Biochemist: What is the target, and where does the binder sit?

Structural biologist: It is a phosphoesterase, possibly one domain of it, from a Candidatus Lokiarchaeota archaeon. The site is a set of largely hydrophobic strands and their neighbouring loops. The structures and outcomes are all model predictions, so experiments might show something different.

Biochemist: The target sequence is: MVTYGIISDTHTENLNKKEINAFLEEIENIFQDVDLIIHAGDIGSEKIIEKLKQIASVKQVAGECDKGENSNPFLFFSTKEFPNLIGIIHKLPEDLEKFCDERKLTGGILIYGHTHKPVIKGTRFNVLLLNPGSPTVPEAPDQIPGFDKPVARPSVMKLIIENEVLRTFIINLKYKM

The starting minibinder is: MTLEEFAKELKKANNYGESKHQAVLARAVAAHGKDEVREFLKRRIKESGGKYMDIYLRNALYLLEQQ

Folding the sequences together gives this model.
């Protein structure tokens, strides 16, 4: 069994020192058991990546706000624990199905950010879409008819892979910005 | 709550976080018992048409078995 920590849109440029320390302490607790951390962009300070690397190996892409030295716009990789491709892209392309088909992501996972809205969605073209939301500048998920209007909450995500079977959960942070 | 209502509520709650997912699951277990909820989830997963279209069902089954 392997567990991946998924985080995005940390936007640390919006945080003072106390807020950064509180945020990192909670992330260290939530991600203490993960084998890999994935950051889907809009990082803010590169120091956040260095702190995340103290917990586990980090894979990252650049968002709109990132101008760092290694600013990959997207990343595709595989692991021995999951037989299909895993993609990371900050902002979804307009023709998502075509993009996934051209990149051979069928049966795989596409992790993204940008919207600050948490999403777990299986698509009809057999790609799992994951957005961890934002732990610092959250947006509420889309309202579902018949439910009360949702509230924006800081979030990250865990992805659990056991015997090639996926489980994934949005984890809301307890601290308030 | 009926089991069909449970499935609809679960699908709707999937993006709201694990605690909301747990709350919907707990209501179904209170109404029907753990074994009946487990068998319902397994049946719906078998009937699923898409590889990941059943992710909200698989997440619920995982949470149920962790209890």
């Amino acid at each position: 069994m392997v567990t991946y920590g998924i985080i995005s849109d940390t936007h640390t440029e919006n945080l003072n020192k106390k807020e950064i320390n509180a945020f990192l302490e909670e992330i260290e607790n939530i991600f203490q058991d993960v084998d890999l951390i994935i950051h889907a962009g809009d990082i803010g300070s590169e120091k956040i990546i260095e702190k995340l690397k103290q917990i586990a190996s980090v894979k990252q892409v650049a968002g709109e706000c990132d101008k760092g030295e290694n600013s990959n716009p997207f990343l595709f990789f595989s692991t021995k624990e999951f037989p299909n491709l895993i993609g990371i892209i900050h902002k979804l392309p307009e023709d998502l199905e075509k993009f996934c088909d051209e990149r051979k992501l069928t049966g795989g996972i596409l992790i993204y950010g940008h919207t600050h809205k948490p999403v777990i969605k299986g698509t009809r073209f057999n790609v799992l879409l994951l957005n961890p939301g934002s732990p610092t500048v959250p947006e509420a998920p889309d309202q579902i008819p018949g439910f009360d209007k949702p509230v924006a909450r800081p979030s990250v995500m865990k992805l659990i892979i056991e015997n090639e079977v996926l489980r994934t959960f949005i984890i809301n942070l307890k601290y308030k910005m | 709550m009926t089991l069909e209502e449970f499935a609809k509520e679960l699908k709707k709650a999937n993006n709201y976080g694990e605690s909301k997912h747990q709350a919907v699951l707990a209501r179904a277990v209170a109404a029907h018992g753990k074994d009946e909820v487990r068998e319902f989830l397994k049946r719906r997963i078998k009937e699923s048409g898409g590889k990941y279209m059943d992710i909200y069902l698989r997440n619920a089954l995982y949470l149920l078995e962790q209890q």

The first design changes binder Tyr52 to Gln and Asn59 to Ile. What happens?

Structural biologist: Computed binding goes down sharply, and the binder cannot be reliably placed. Tyr52, in a loop, lies against target Val127, Leu128 and Leu166 and hydrogen-bonds to the Gly107 backbone. Asn59, in helix 4, bonds to the target's Thr168 backbone. Losing either the ring or that polar side chain could be responsible.

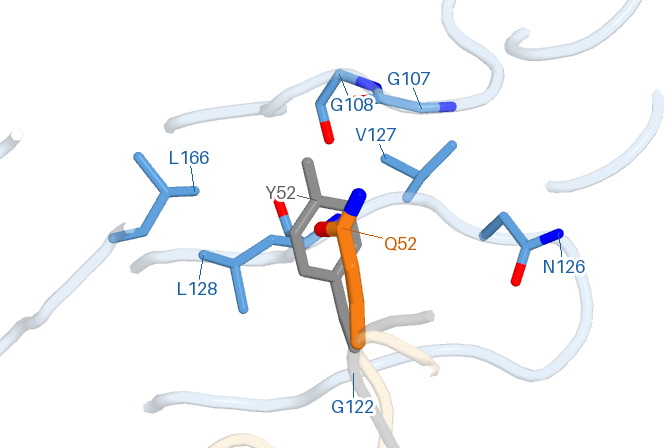
Tyr52 to Gln on the earlier pose near target Gly107, Leu128 and Leu166, with the old side chain gray, the new orange and target residues blue. The close-ups each come from a single predicted structure, whose polar contacts are dashed; the description keeps to bonds found in a majority of the models.

Biochemist: What about Met53 to Glu with Arg58 to Tyr?

Structural biologist: That is a better predicted binder and becomes the current lead. Loop residue Glu53 keeps methionine's contacts with target Thr123 and Arg124, whose positive charge may suit it. In helix 4, Arg58 only grazes target Arg167, whereas Tyr58 rests on Val165, perhaps replacing repulsion with hydrophobic contact. Either edit could help.

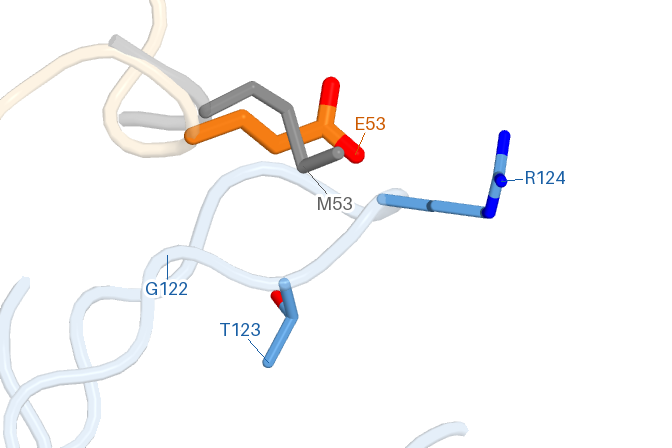
Met53 to Glu beside target Thr123 and Arg124.

Biochemist: And Glu18 to Gln with Ile55 to Asn?

Structural biologist: A large predicted loss, with no dependable pose. Glu18, in helix 2, touches target Phe169 and Ile171 and makes a backbone-to-backbone hydrogen bond with Ile170. Ile55, in helix 4, meets target Leu128 and Leu166, probably poor company for polar asparagine.

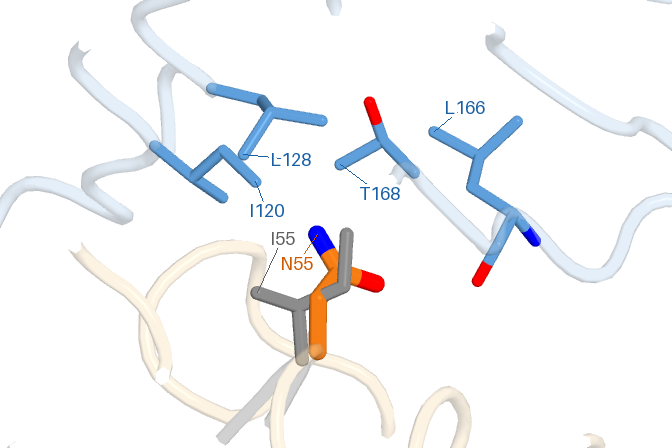
Ile55 to Asn on the earlier pose, near target Leu128 and Leu166.

Biochemist: How about Asn14 to Ser and Asn15 to Asp, in helix 1?

Structural biologist: They are predicted to weaken binding greatly, leaving the placement uncertain. Both asparagines touch target Ile120, and Asn15 hydrogen-bonds to its backbone. Aspartate lacks the amide hydrogens to donate such a bond, which may explain it.

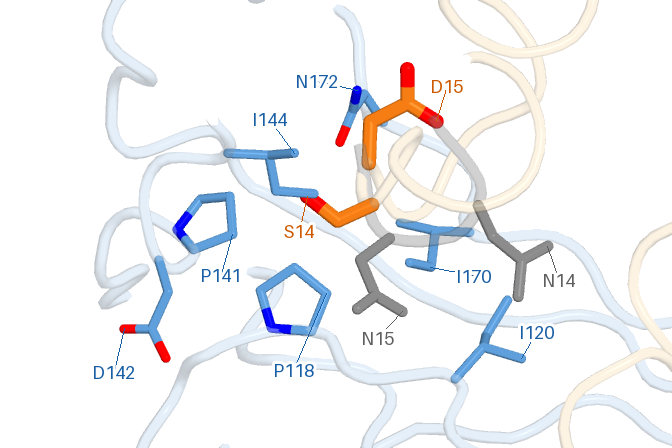
Asn14 to Ser and Asn15 to Asp on the earlier pose, near target Ile120 and Ile170.

Biochemist: Glu18 to Lys, together with Glu53 to Gln?

Structural biologist: This is expected to be a much weaker binder, without a trustworthy pose. It reverses the charge beside target Phe169 and removes the one beside Arg124. The two effects cannot be separated.

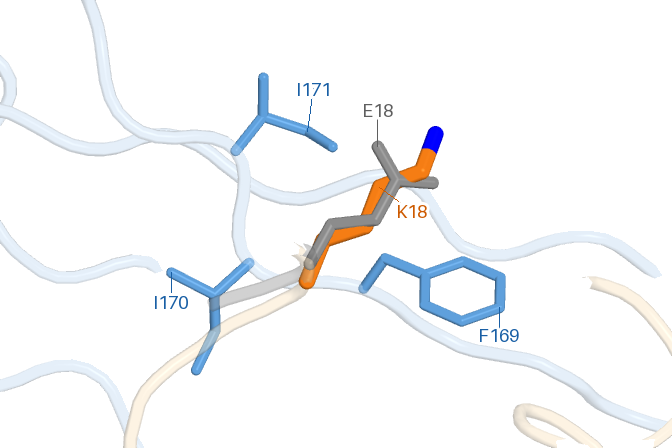
Glu18 to Lys on the earlier pose, beside target Phe169, Ile170 and Ile171.

Biochemist: What comes of Glu9 to Met, Asn14 to Ser and Tyr52 to Phe?

Structural biologist: Computed binding goes up, and all three enter the current lead. In helix 1, Met9 settles against target Phe147, which glutamate only brushes. Phe52 gives up the bond to target Gly107 but keeps the ring's packing and adds Gly108, so the hydroxyl looks dispensable. Ser14 makes little contact, but its presence here points to Asp15 as the likelier cause of the earlier loss.

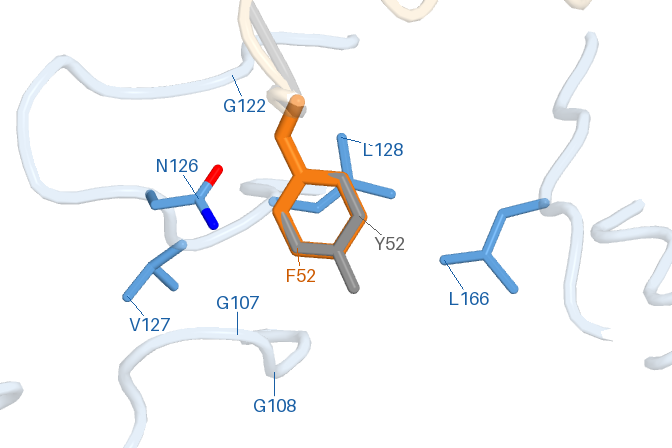
Tyr52 to Phe among target Gly107, Gly108, Leu128 and Leu166.

Biochemist: Then Tyr58 to Leu with Asn59 to Asp?

Structural biologist: Computed binding drops steeply, and no clear pose emerges. The ring on target Val165 is gone, and aspartate probably cannot donate a hydrogen bond to the Thr168 backbone.

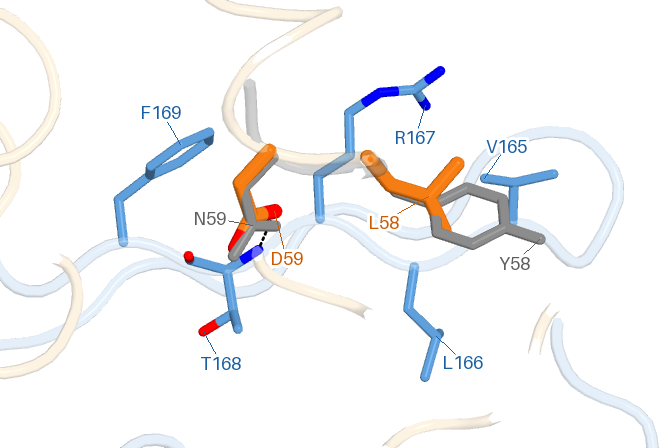
Tyr58 to Leu and Asn59 to Asp near target Val165, Thr168 and Phe169.

Biochemist: What do Val37 to Thr and Tyr56 to Asn do?

Structural biologist: They give a far poorer predicted binder. Neither position, in helices 3 and 4, steadily touches the target before or after, and small shifts elsewhere don't explain the result. More polar side chains here might unsettle the binder's own fold.

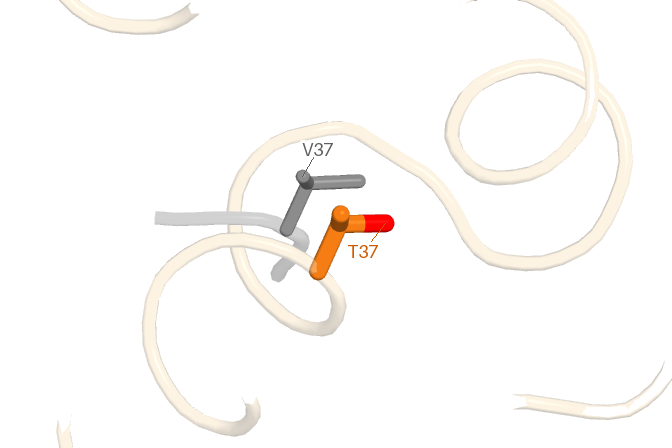
Val37 to Thr, with no target residue close enough to be drawn.

Biochemist: And Asn15 to Glu with Glu18 to Tyr?

Structural biologist: The predicted loss is large. Glu15 loses the hydrogen bond to target Ile120 and its packing on Val119. Tyr18 leaves target Phe169 and Ile170 for the loop at Asp142 and Ile144. Its new hydrogen bonds there apparently don't make up for the lost strand contacts.

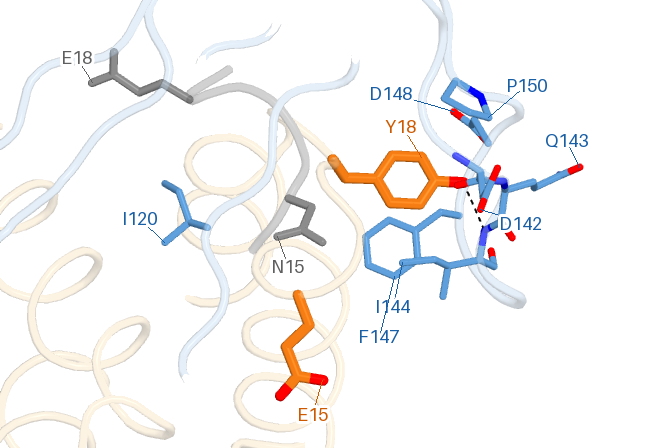
Asn15 to Glu and Glu18 to Tyr near target Ile120, Asp142 and Ile144, with the old binder laid onto the new pose.

Biochemist: What about Lys11 to Asp and His21 to Val?

Structural biologist: That is expected to be a much stronger binder, and it becomes the current lead. Direct contacts don't explain it: His21, in helix 2, only skims target Phe169, and neither Val21 nor position 11, in helix 1, steadily touches the target. Nearby, binder Ser14 now packs against target Ile120, and binder Tyr16 gains hydrogen bonds to Ile144 and Asn172. The edits may help seat this segment.

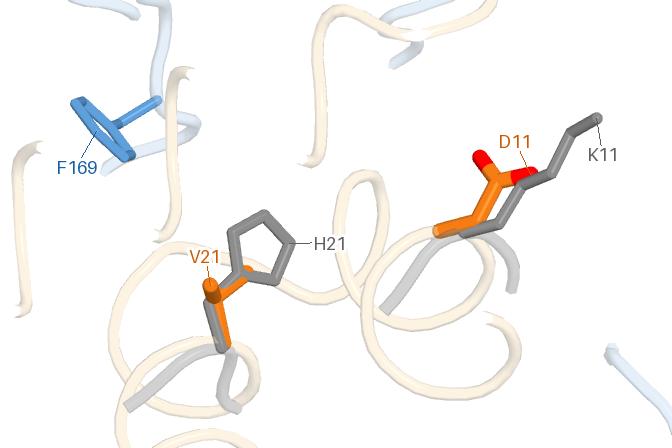
Lys11 to Asp and His21 to Val, with target Phe169.

Biochemist: Ser14 to Trp with Gly17 to Ile?

Structural biologist: Computed binding falls a long way, with no reliable pose. Ser14 lies against target Ile120, and Gly17, in the loop after helix 1, just reaches Ile170 and Asn172. Bulky replacements may crowd these residues or disturb the binder's turn.

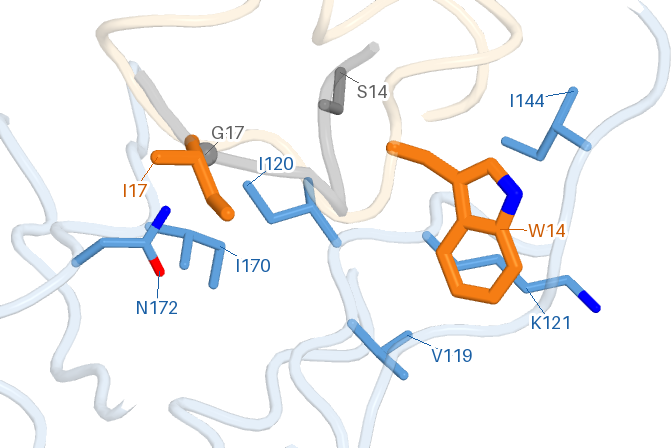
Ser14 to Trp and Gly17 to Ile on the earlier pose, near target Ile120, Ile170 and Asn172.

Biochemist: How do Met9 to Tyr, Gly17 to Leu and Glu53 to Met fare?

Structural biologist: They make a much poorer predicted binder whose position is uncertain. The edits alter contacts with target Phe147 and Arg124 and again enlarge Gly17. Methionine at 53 is compatible with the starting pose, so I suspect the glycine edit more, though nothing isolates it.

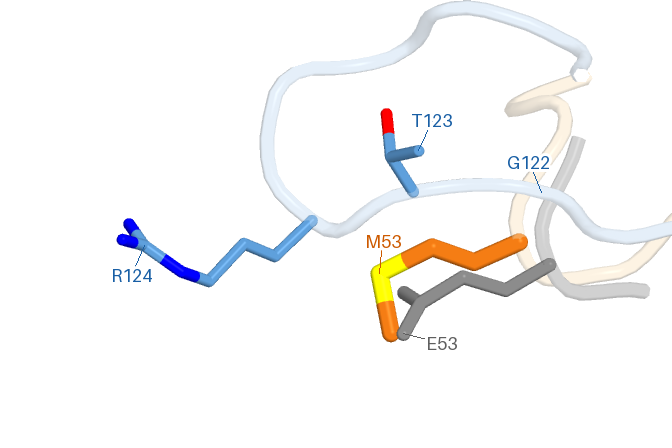
Glu53 to Met beside target Thr123 and Arg124.

Biochemist: And Phe52 to Leu with Asn59 to Thr?

Structural biologist: The pair is predicted to weaken binding. Thr59 keeps the bond to target Thr168 and the contact with Phe169. Leu52, however, loses target Gly108, Leu166 and the backbone bond to Asn126, suggesting it fills this patch less well than a ring.

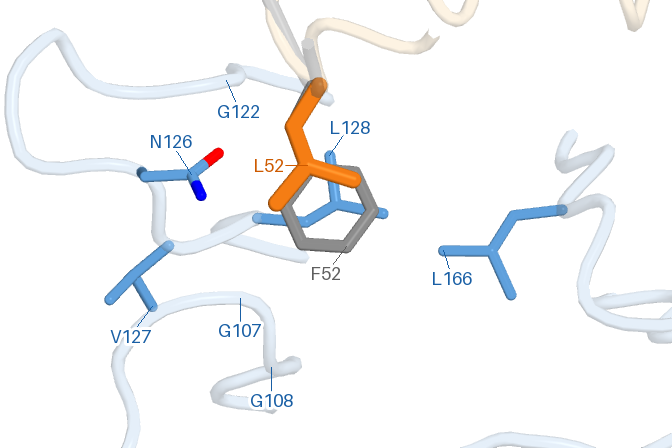
Phe52 to Leu near target Gly108, Asn126 and Leu166.

Biochemist: What of Lys12 to Glu with Glu18 to Asp?

Structural biologist: A large predicted loss, with no convincing placement. Lys12, in helix 1, lies along target Ile144 and Phe147, in a loop whose aspartates might repel glutamate. The shorter Asp18 may also reach target Phe169 and Ile171 less well.

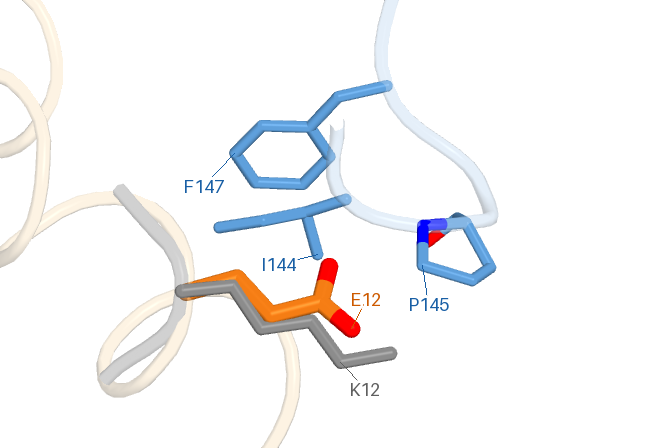
Lys12 to Glu on the earlier pose, beside target Ile144, Pro145 and Phe147.

Biochemist: And Glu18 to Arg, Lys51 to Gly and Glu53 to Thr?

Structural biologist: Computed binding goes down markedly. Arg18 keeps glutamate's contacts, and loop position 51 barely meets target Asn126 either way. Thr53 loosens from target Thr123 and Arg124, while binder Met9, Ser14 and Ile55 each lose a contact. No single cause stands out.

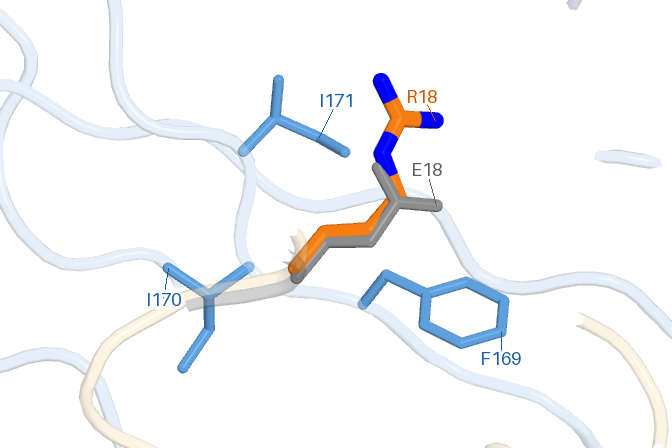
Glu18 to Arg beside target Phe169, Ile170 and Ile171.

Biochemist: Which design is best overall?

Structural biologist: The current lead, a far better predicted binder than the start, with a confidently modelled interface. It carries Met9, Asp11, Ser14, Val21, Phe52, Glu53 and Tyr58.

Its sequence is: MTLEEFAKMLDKASNYGESKVQAVLARAVAAHGKDEVREFLKRRIKESGGKFEDIYLYNALYLLEQQ

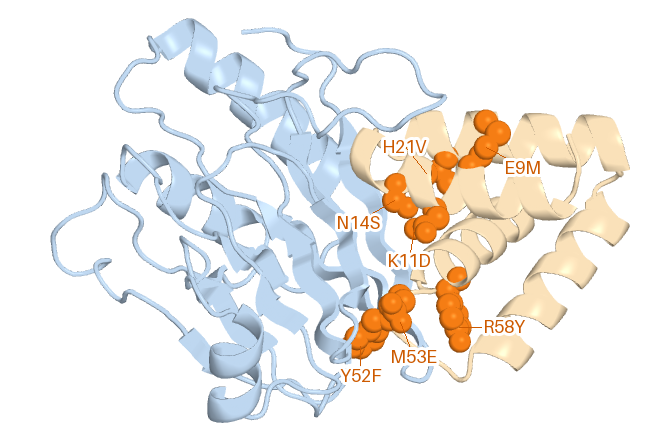
The final complex, with the target pale blue, the binder pale orange and side chains that differ from the start as orange spheres.

Biochemist: So what does this target want from a binder?

Structural biologist: The predictions favor hydrophobic cover for its strands: an aromatic ring at binder position 52 and isoleucine at 55 over target Leu128 and Leu166, Tyr58 on Val165, and Tyr62 and Leu63 on Phe169. Binder Met9, Lys12 and Tyr16 surround the target's Phe147 loop, and Glu53 suits target Arg124.

They also favor hydrogen bonds to the target's backbone, from binder Asn15 to Ile120, Asn59 to Thr168, and the Glu18 backbone to Ile170. Away from the interface, they prefer Asp11 with Val21, and keeping Val37 with Tyr56. They disfavor acids at 12, 15 and 59, bulk at 14 and 17, polar side chains replacing Phe52 or Ile55, and replacing Glu18. Every edit comes paired with others, so each single-position preference remains an inference.